Biochemist: The target is a CinA C-terminal domain-containing protein, with this sequence: MPRETIEARIGRRLVAGHQRLAVAESCTGGMLGARLTAVAGSSAYFCGGVIAYANDVKRDLLGVSAALLARAGAVSEPVARAMVRGACRRLGSDWAVSITGVAGPGGGSPGKPVGTVWIAIGGTRGGIARRFRFRGSRSGIRRSAVDAALRMLNRQLN

The starting minibinder is: SEFDRALRELEERFGFEVEVRSPGDLDPEQRRRALRRLRDFAEDDDDDDSEVFVWVSSDDSESVFQVRRRR

Here is the predicted structure of the unmutated complex.
Amino acid sequence: MPRETIEARIGRRLVAGHQRLAVAESCTGGMLGARLTAVAGSSAYFCGGVIAYANDVKRDLLGVSAALLARAGAVSEPVARAMVRGACRRLGSDWAVSITGVAGPGGGSPGKPVGTVWIAIGGTRGGIARRFRFRGSRSGIRRSAVDAALRMLNRQLN
Amino acid sequence: SEFDRALRELEERFGFEVEVRSPGDLDPEQRRRALRRLRDFAEDDDDDDSEVFVWVSSDDSESVFQVRRRR
């Protein structure tokens, strides 16, 4: 028998808890949502998401403040946390996952080199955010970010 | 306090430092949630260079903890 995928396990846990999930993606461009919706029956728990690629979209759709973006930058813990709160509020979900990072090959800076990705998981009662440093190509970094987000989410639902 | 002792025990047992970044008032349930999230990080994470933030929130407060492993 094939093993249950991590996405399917997440879905089963969300159904068991009567909880709904949203996503807020930046550098991953919708890849996380695609992984989650590949599970048949995912409409039972998956609300949808925002591809908040530009800072304007983070502000206007997720309510991430302009002051916060100016102070901390988009690839930061406070912004990842704010994106989670925004997605939960906007989509009415119990949980949200946010991903914001530097997928490369350009766009790195001191302190936030290429491969720097913040991932946050949370709901209305709190959450967790974690910084990763992924290596590899742009597509490799994006895939690694999605894999890490799924692992983090699975741990938080446990 | 019991919460502070539990934090220090986690730091010592798992080799990380916890800094309170936003020290809002925590009720007992929020304290339990914070400790659970910190413990889950400590038990699951084998990454030496992780930087992690944990937060708990209520209607009018939010407490944020920064965690770093010492390695």

Structural biologist: All structures and binding changes here are computed predictions, not experimental observations.

Biochemist: The first trial is R33Q+E51W+V52W. What do the original residues touch?

Structural biologist: The binder's helical Arg33 lies against the target's like-charged Arg125. On the binder's second strand, Glu51 packs against target Trp118 and salt-bridges Arg131, while Val52 contacts Ile128 and Arg130. The modelled interaction gets weaker, so the start remains the working design. Gln33 only grazes Arg125, and Trp52 preserves valine's contacts. Trp51 retains just a backbone hydrogen bond to Arg131, and the missing salt bridge may contribute.

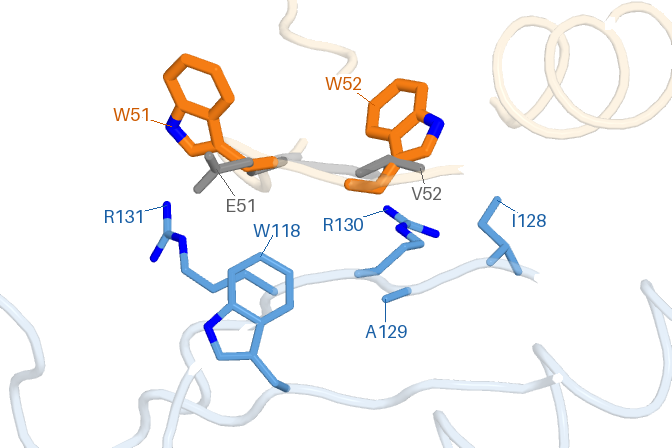
E51W and V52W near target Trp118, Ile128, Arg130 and Arg131, with old side chains gray, new ones orange and target residues blue. These views use one predicted model apiece and draw its polar contacts as dashes; some don't hold up in repeat predictions, and the text doesn't count them.

Biochemist: What about E51R+S57R+V64I?

Structural biologist: Besides Glu51, this changes Ser57, whose backbone bonds to target Arg125, and third-strand Val64, which brushes target Arg81. The predicted loss is large, with no reliable binding pose. Adding arginines to face an arginine-rich surface plausibly causes repulsion.

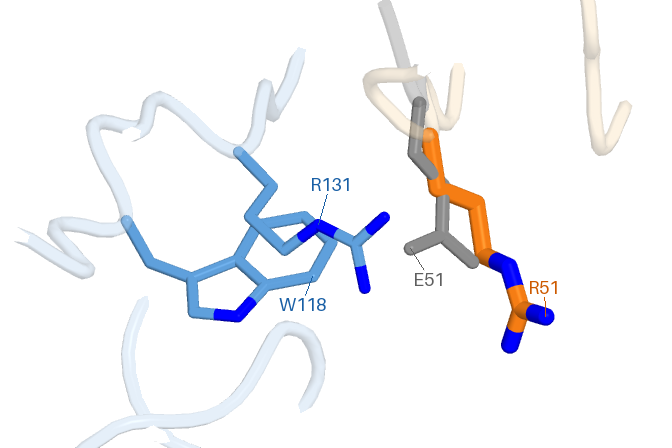
E51R beside target Trp118 and Arg131.

Biochemist: And E29A+R31Q+V64I?

Structural biologist: In the binder's second helix, Glu29 pairs with target Arg125, while Arg31 has no lasting contact. The prediction is essentially unchanged, and we keep the working design. Ala29 gives up the salt bridge and Ile64 settles against target Arg81, so the effects may be small or may cancel.

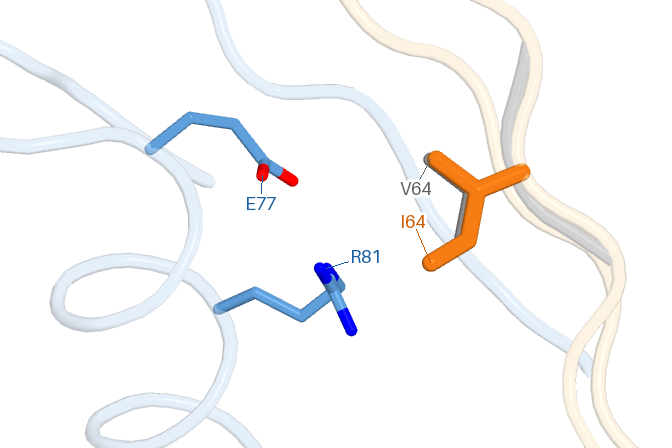
V64I near target Glu77 and Arg81.

Biochemist: How does V18I+R31Q+F53Y fare?

Structural biologist: Binder Val18, like Arg31, has no stable target partner. Phe53 rests on target Glu77 and Trp118, with a backbone bond to Ala129. The variant ranks about level and is not kept. Tyr53 preserves those contacts, suggesting room for a hydroxyl on the ring.

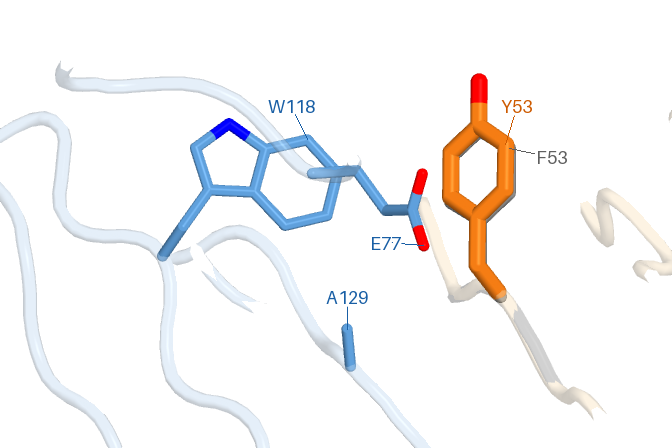
F53Y with target Glu77, Trp118 and Ala129.

Biochemist: What happens with F53H+W55F+E62Y?

Structural biologist: Alongside Phe53, binder Trp55 covers target Arg81 and Gly126 through Ala129. Glu62, in a loop, salt-bridges target Arg81 and Arg85. The predicted effect is strongly negative. His53 holds its contacts, but the smaller Phe55 loses Ala129, and Tyr62 merely leans on Arg81. Reduced burial and lost charge pairing could both matter.

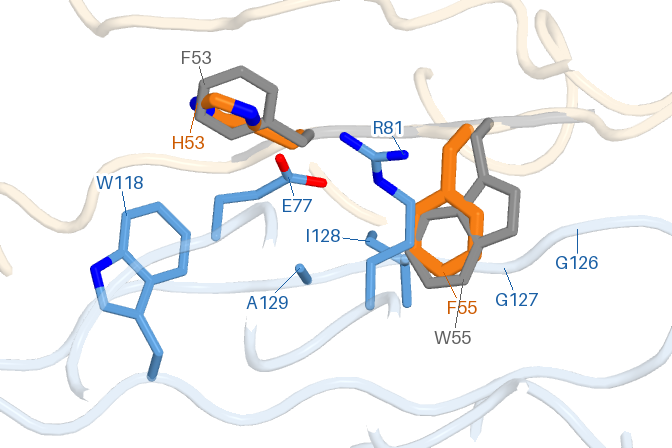
W55F and F53H near target Glu77, Arg81, Trp118 and Gly126 through Ala129.

Biochemist: What about D47F+W55M+V56Y?

Structural biologist: Trp55's neighbour Val56 skims target Arg125 and Gly126, and the binder's loop residue Asp47 has no regular partner. This ranks far lower, and no trustworthy pose emerges. Losing tryptophan's broad ring is a plausible cause, though not an isolated one.

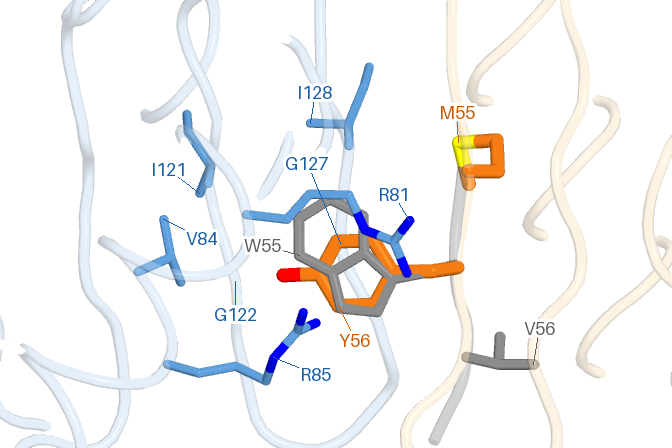
W55M and V56Y near target Arg81, Val84, Arg85, Ile121, Gly127 and Ile128.

Biochemist: And R37E+D49F+S50W?

Structural biologist: The binder's helical Arg37 lies over target Gly126 and Gly127. In the binder's loop, Asp49 grazes target Arg131 and Ser50 has no steady contact. These replacements are expected to hurt badly. The pose is too uncertain for contacts to explain why.

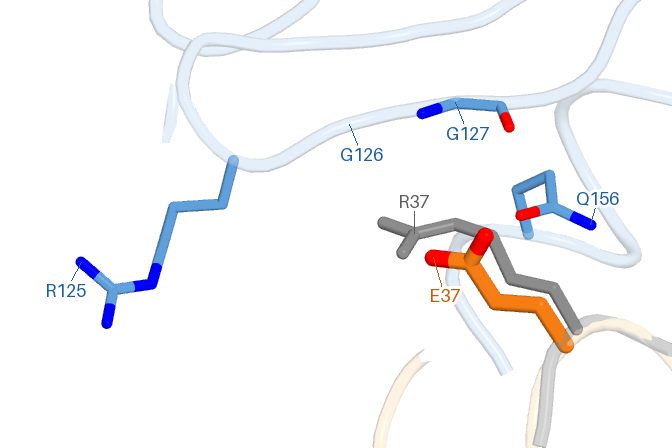
R37E laid onto the earlier design's pose, near target Arg125, Gly126, Gly127 and Gln156.

Biochemist: How about R33M+D44Q+E51K?

Structural biologist: Along with Arg33 and Glu51, this replaces helical Asp44, which salt-bridges target Arg155. The result is a large predicted loss, without a dependable pose. Two acids that paired with target arginines are gone, which probably spoils the charge match.

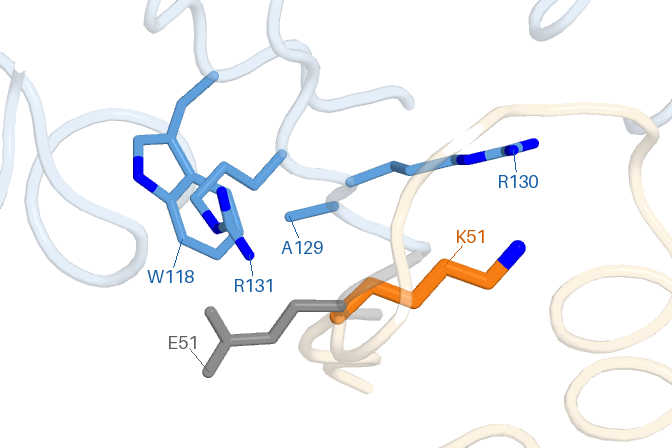
E51K laid onto the earlier design's pose, near target Trp118, Ala129, Arg130 and Arg131.

Biochemist: What does S22I+R33E+F41E do?

Structural biologist: Binder Ser22, on the first strand, has no stable contact, Arg33 faces target Arg125, and helical Phe41 just reaches target Ile128. The modelled interaction gets stronger, and this becomes the working design. Glu33 salt-bridges Arg125, Glu41 salt-bridges Arg130, and Ile22 brushes Arg81. Turning repulsion into attraction and adding another charge pair probably helps, though the shares cannot be separated.

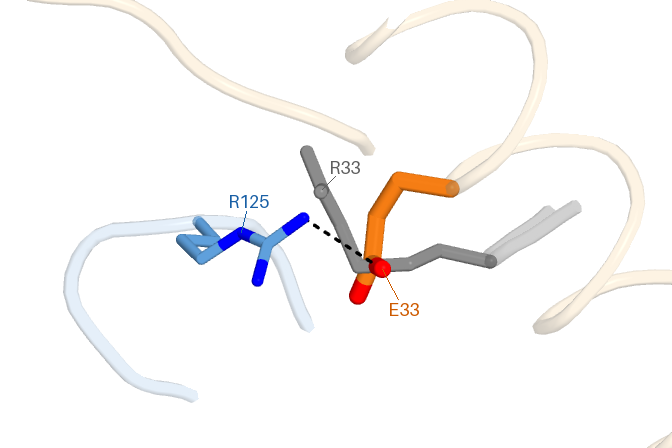
R33E beside target Arg125.

Biochemist: From there, what about D44E+D47E+D59P?

Structural biologist: Binder Asp44 pairs with target Arg155, Asp47 is unengaged, and loop residue Asp59 grazes target Arg89. There is no real predicted change, so the working design stands. Pro59 loses that slight contact, while Glu44 keeps the salt bridge, suggesting either acid serves.

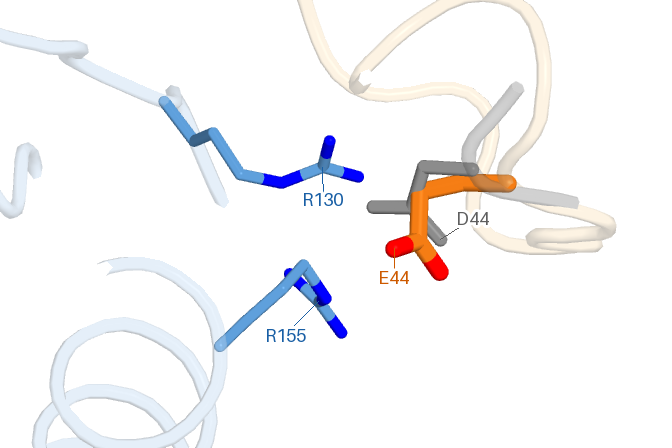
D44E near target Arg130 and Arg155.

Biochemist: And L26M+D40T+S57N?

Structural biologist: The binder's loop Leu26 and helical Asp40 have no consistent partners, while Ser57 bonds to target Arg125 through its backbone. This ranks lower. Thr40 packs against target Arg155, and Asn57 adds a hydrogen bond to the backbone of target Thr124. Binder Val64 slips off Arg81, but the contacts do not clearly explain the loss.

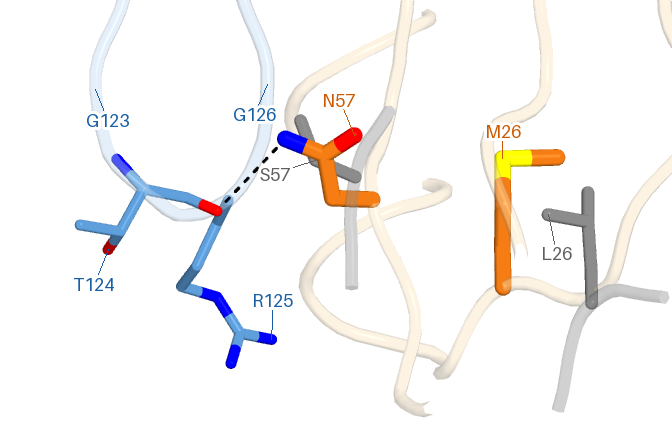
S57N and L26M near target Gly123, Thr124, Arg125 and Gly126.

Biochemist: What about D44P+F53H+S57T?

Structural biologist: The originals contact target Arg155, the Glu77 and Trp118 patch, and Arg125, respectively. The modelled interaction gets much weaker. His53 and Thr57 retain their contacts, but Pro44 leaves Arg155, and binder Glu33 loses its salt bridge. Proline may disturb the helix. Histidine, more polar than phenylalanine, is also suspect, since both variants carrying it rank far lower.

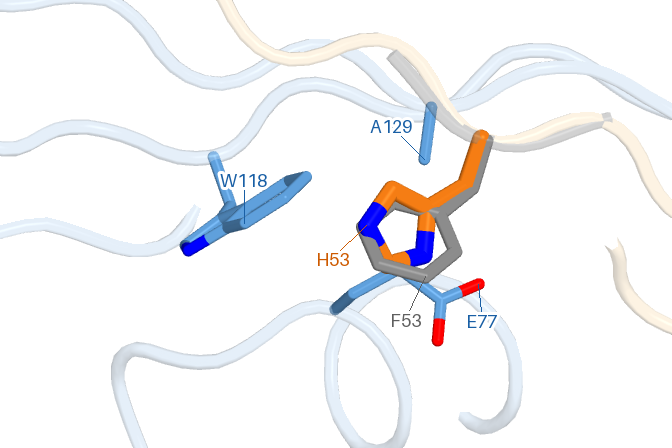
F53H with target Glu77, Trp118 and Ala129.

Biochemist: How does D46Y+V52M+S57N compare?

Structural biologist: Binder Asp46 now salt-bridges target Arg130 from its loop, Val52 touches Ile128 and Arg130, and Ser57 still bonds to Arg125. The predicted effect is neutral, and nothing is carried forward. Tyr46 loses the bridge and Met52 loses Ile128, while Asn57 bonds to the backbone of target Gly123 and Thr124, perhaps compensating.

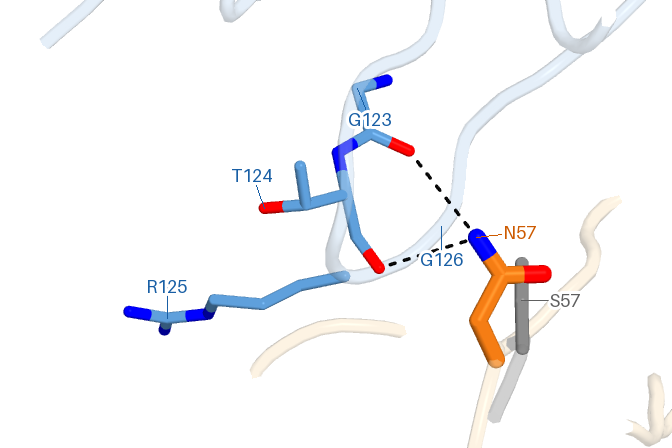
S57N beside target Gly123, Thr124, Arg125 and Gly126.

Biochemist: And E41M+V54I+V64A?

Structural biologist: Binder Glu41 pairs with target Arg130, Val54 lightly touches Gly127 and Ile128, and Val64 now rests on Arg81. The combination is expected to hurt. Ile54 packs against Ile128, but Met41 disengages, Ala64 hardly reaches Arg81, and Glu33's salt bridge disappears. The lost charge pairs may outweigh the added packing.

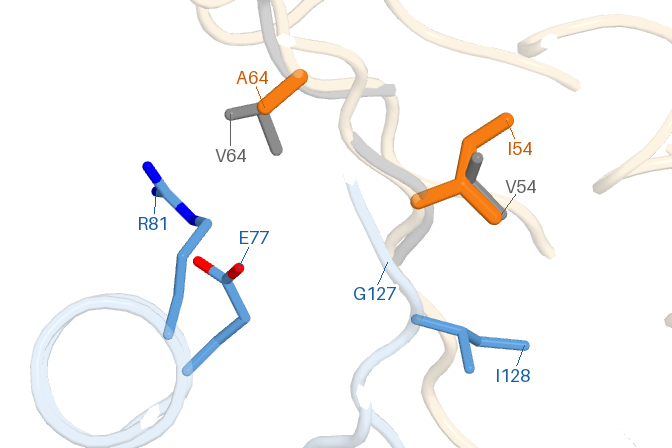
V54I and V64A near target Glu77, Arg81, Gly127 and Ile128.

Biochemist: What happens with R21V+S57N+S61G?

Structural biologist: The binder's first-strand Arg21 and loop Ser61 have no lasting contacts, and Ser57 has its backbone bond to target Arg125. This brings a predicted gain and becomes the working design. Asn57 packs against Arg125 and bonds to Thr124's backbone, Gly61 skims target Arg85 and Arg89, and binder Arg36 and Arg37 bond to target Arg155 and Gln156, respectively. Asn57 also appears in lower and level variants, so it cannot take sole credit. Val21 makes no contact, but removing a positive charge may suit this basic target.

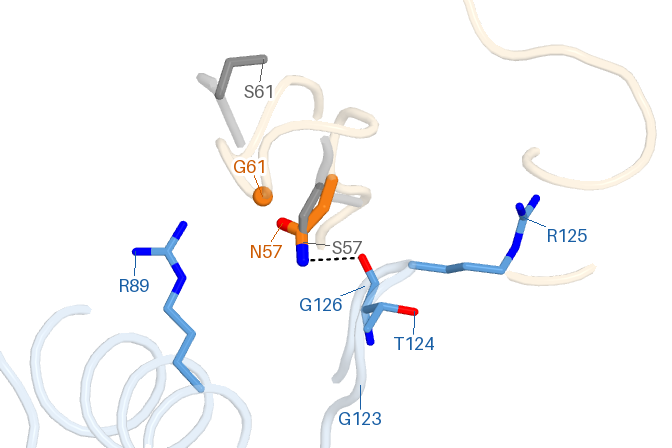
S57N and S61G near target Arg89 and Gly123 through Gly126.

Biochemist: What about D40E+S63Y+Q66K?

Structural biologist: Binder Asp40 now brushes target Arg155, loop Ser63 hydrogen-bonds to Arg81, and third-strand Gln66 hydrogen-bonds to Glu77. The predicted effect is sharply negative, with no credible pose. Disrupting those hydrogen bonds could be responsible.

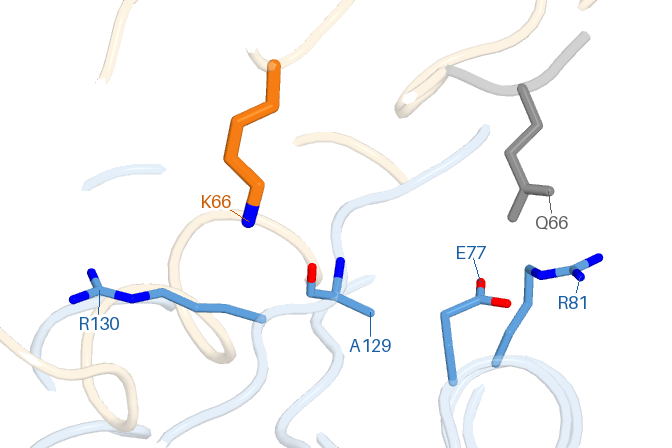
Q66K laid onto the earlier design's pose, near target Glu77, Arg81, Ala129 and Arg130.

Biochemist: Which design is best overall?

Structural biologist: The one carrying S22I+R33E+F41E and R21V+S57N+S61G. It ranks far higher than the start, with a confidently predicted interface: SEFDRALRELEERFGFEVEVVIPGDLDPEQRREALRRLRDEAEDDDDDDSEVFVWVNSDDGESVFQVRRRR

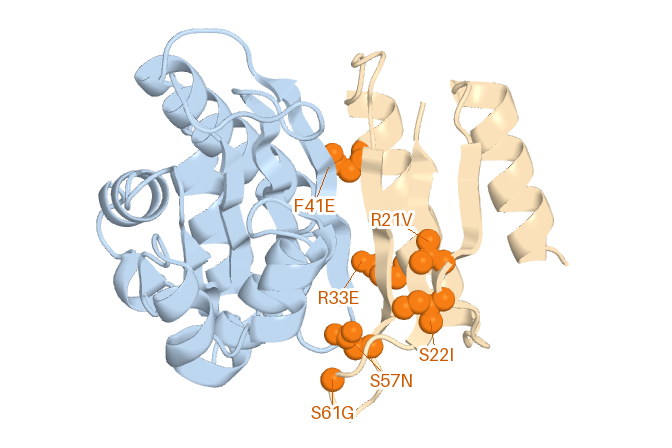
The whole final complex, with the target pale blue, the binder pale orange and side chains that differ from the start as orange spheres.

Biochemist: So what does this target want from a binder?

Structural biologist: The predictions favor a strand that pairs backbone to backbone with target Arg125, Gly127, Ala129 and Arg131. Along it, they favor an acid at binder position 51, phenylalanine or tyrosine at 53, tryptophan at 55, and valines at 52 and 54 against target Ile128. Asn57 fits beside target Thr124.

Around that strand, they favor acids facing target arginines: Glu41, Asp44, Asp45 and Asp49 near Arg130, Arg131 and Arg155, and Glu62 near Arg85. Glu33 arrives with a predicted gain, although its salt bridge does not persist in the final model. Binder Arg36, Arg37, Ser63 and Gln66 supply hydrogen bonds worth preserving.

With the caveat that replacements come in groups, the predictions argue against positive charge at 51 or 57, histidine at 53, smaller side chains at 55, and removing the acids at 41, 44, 51 or 62.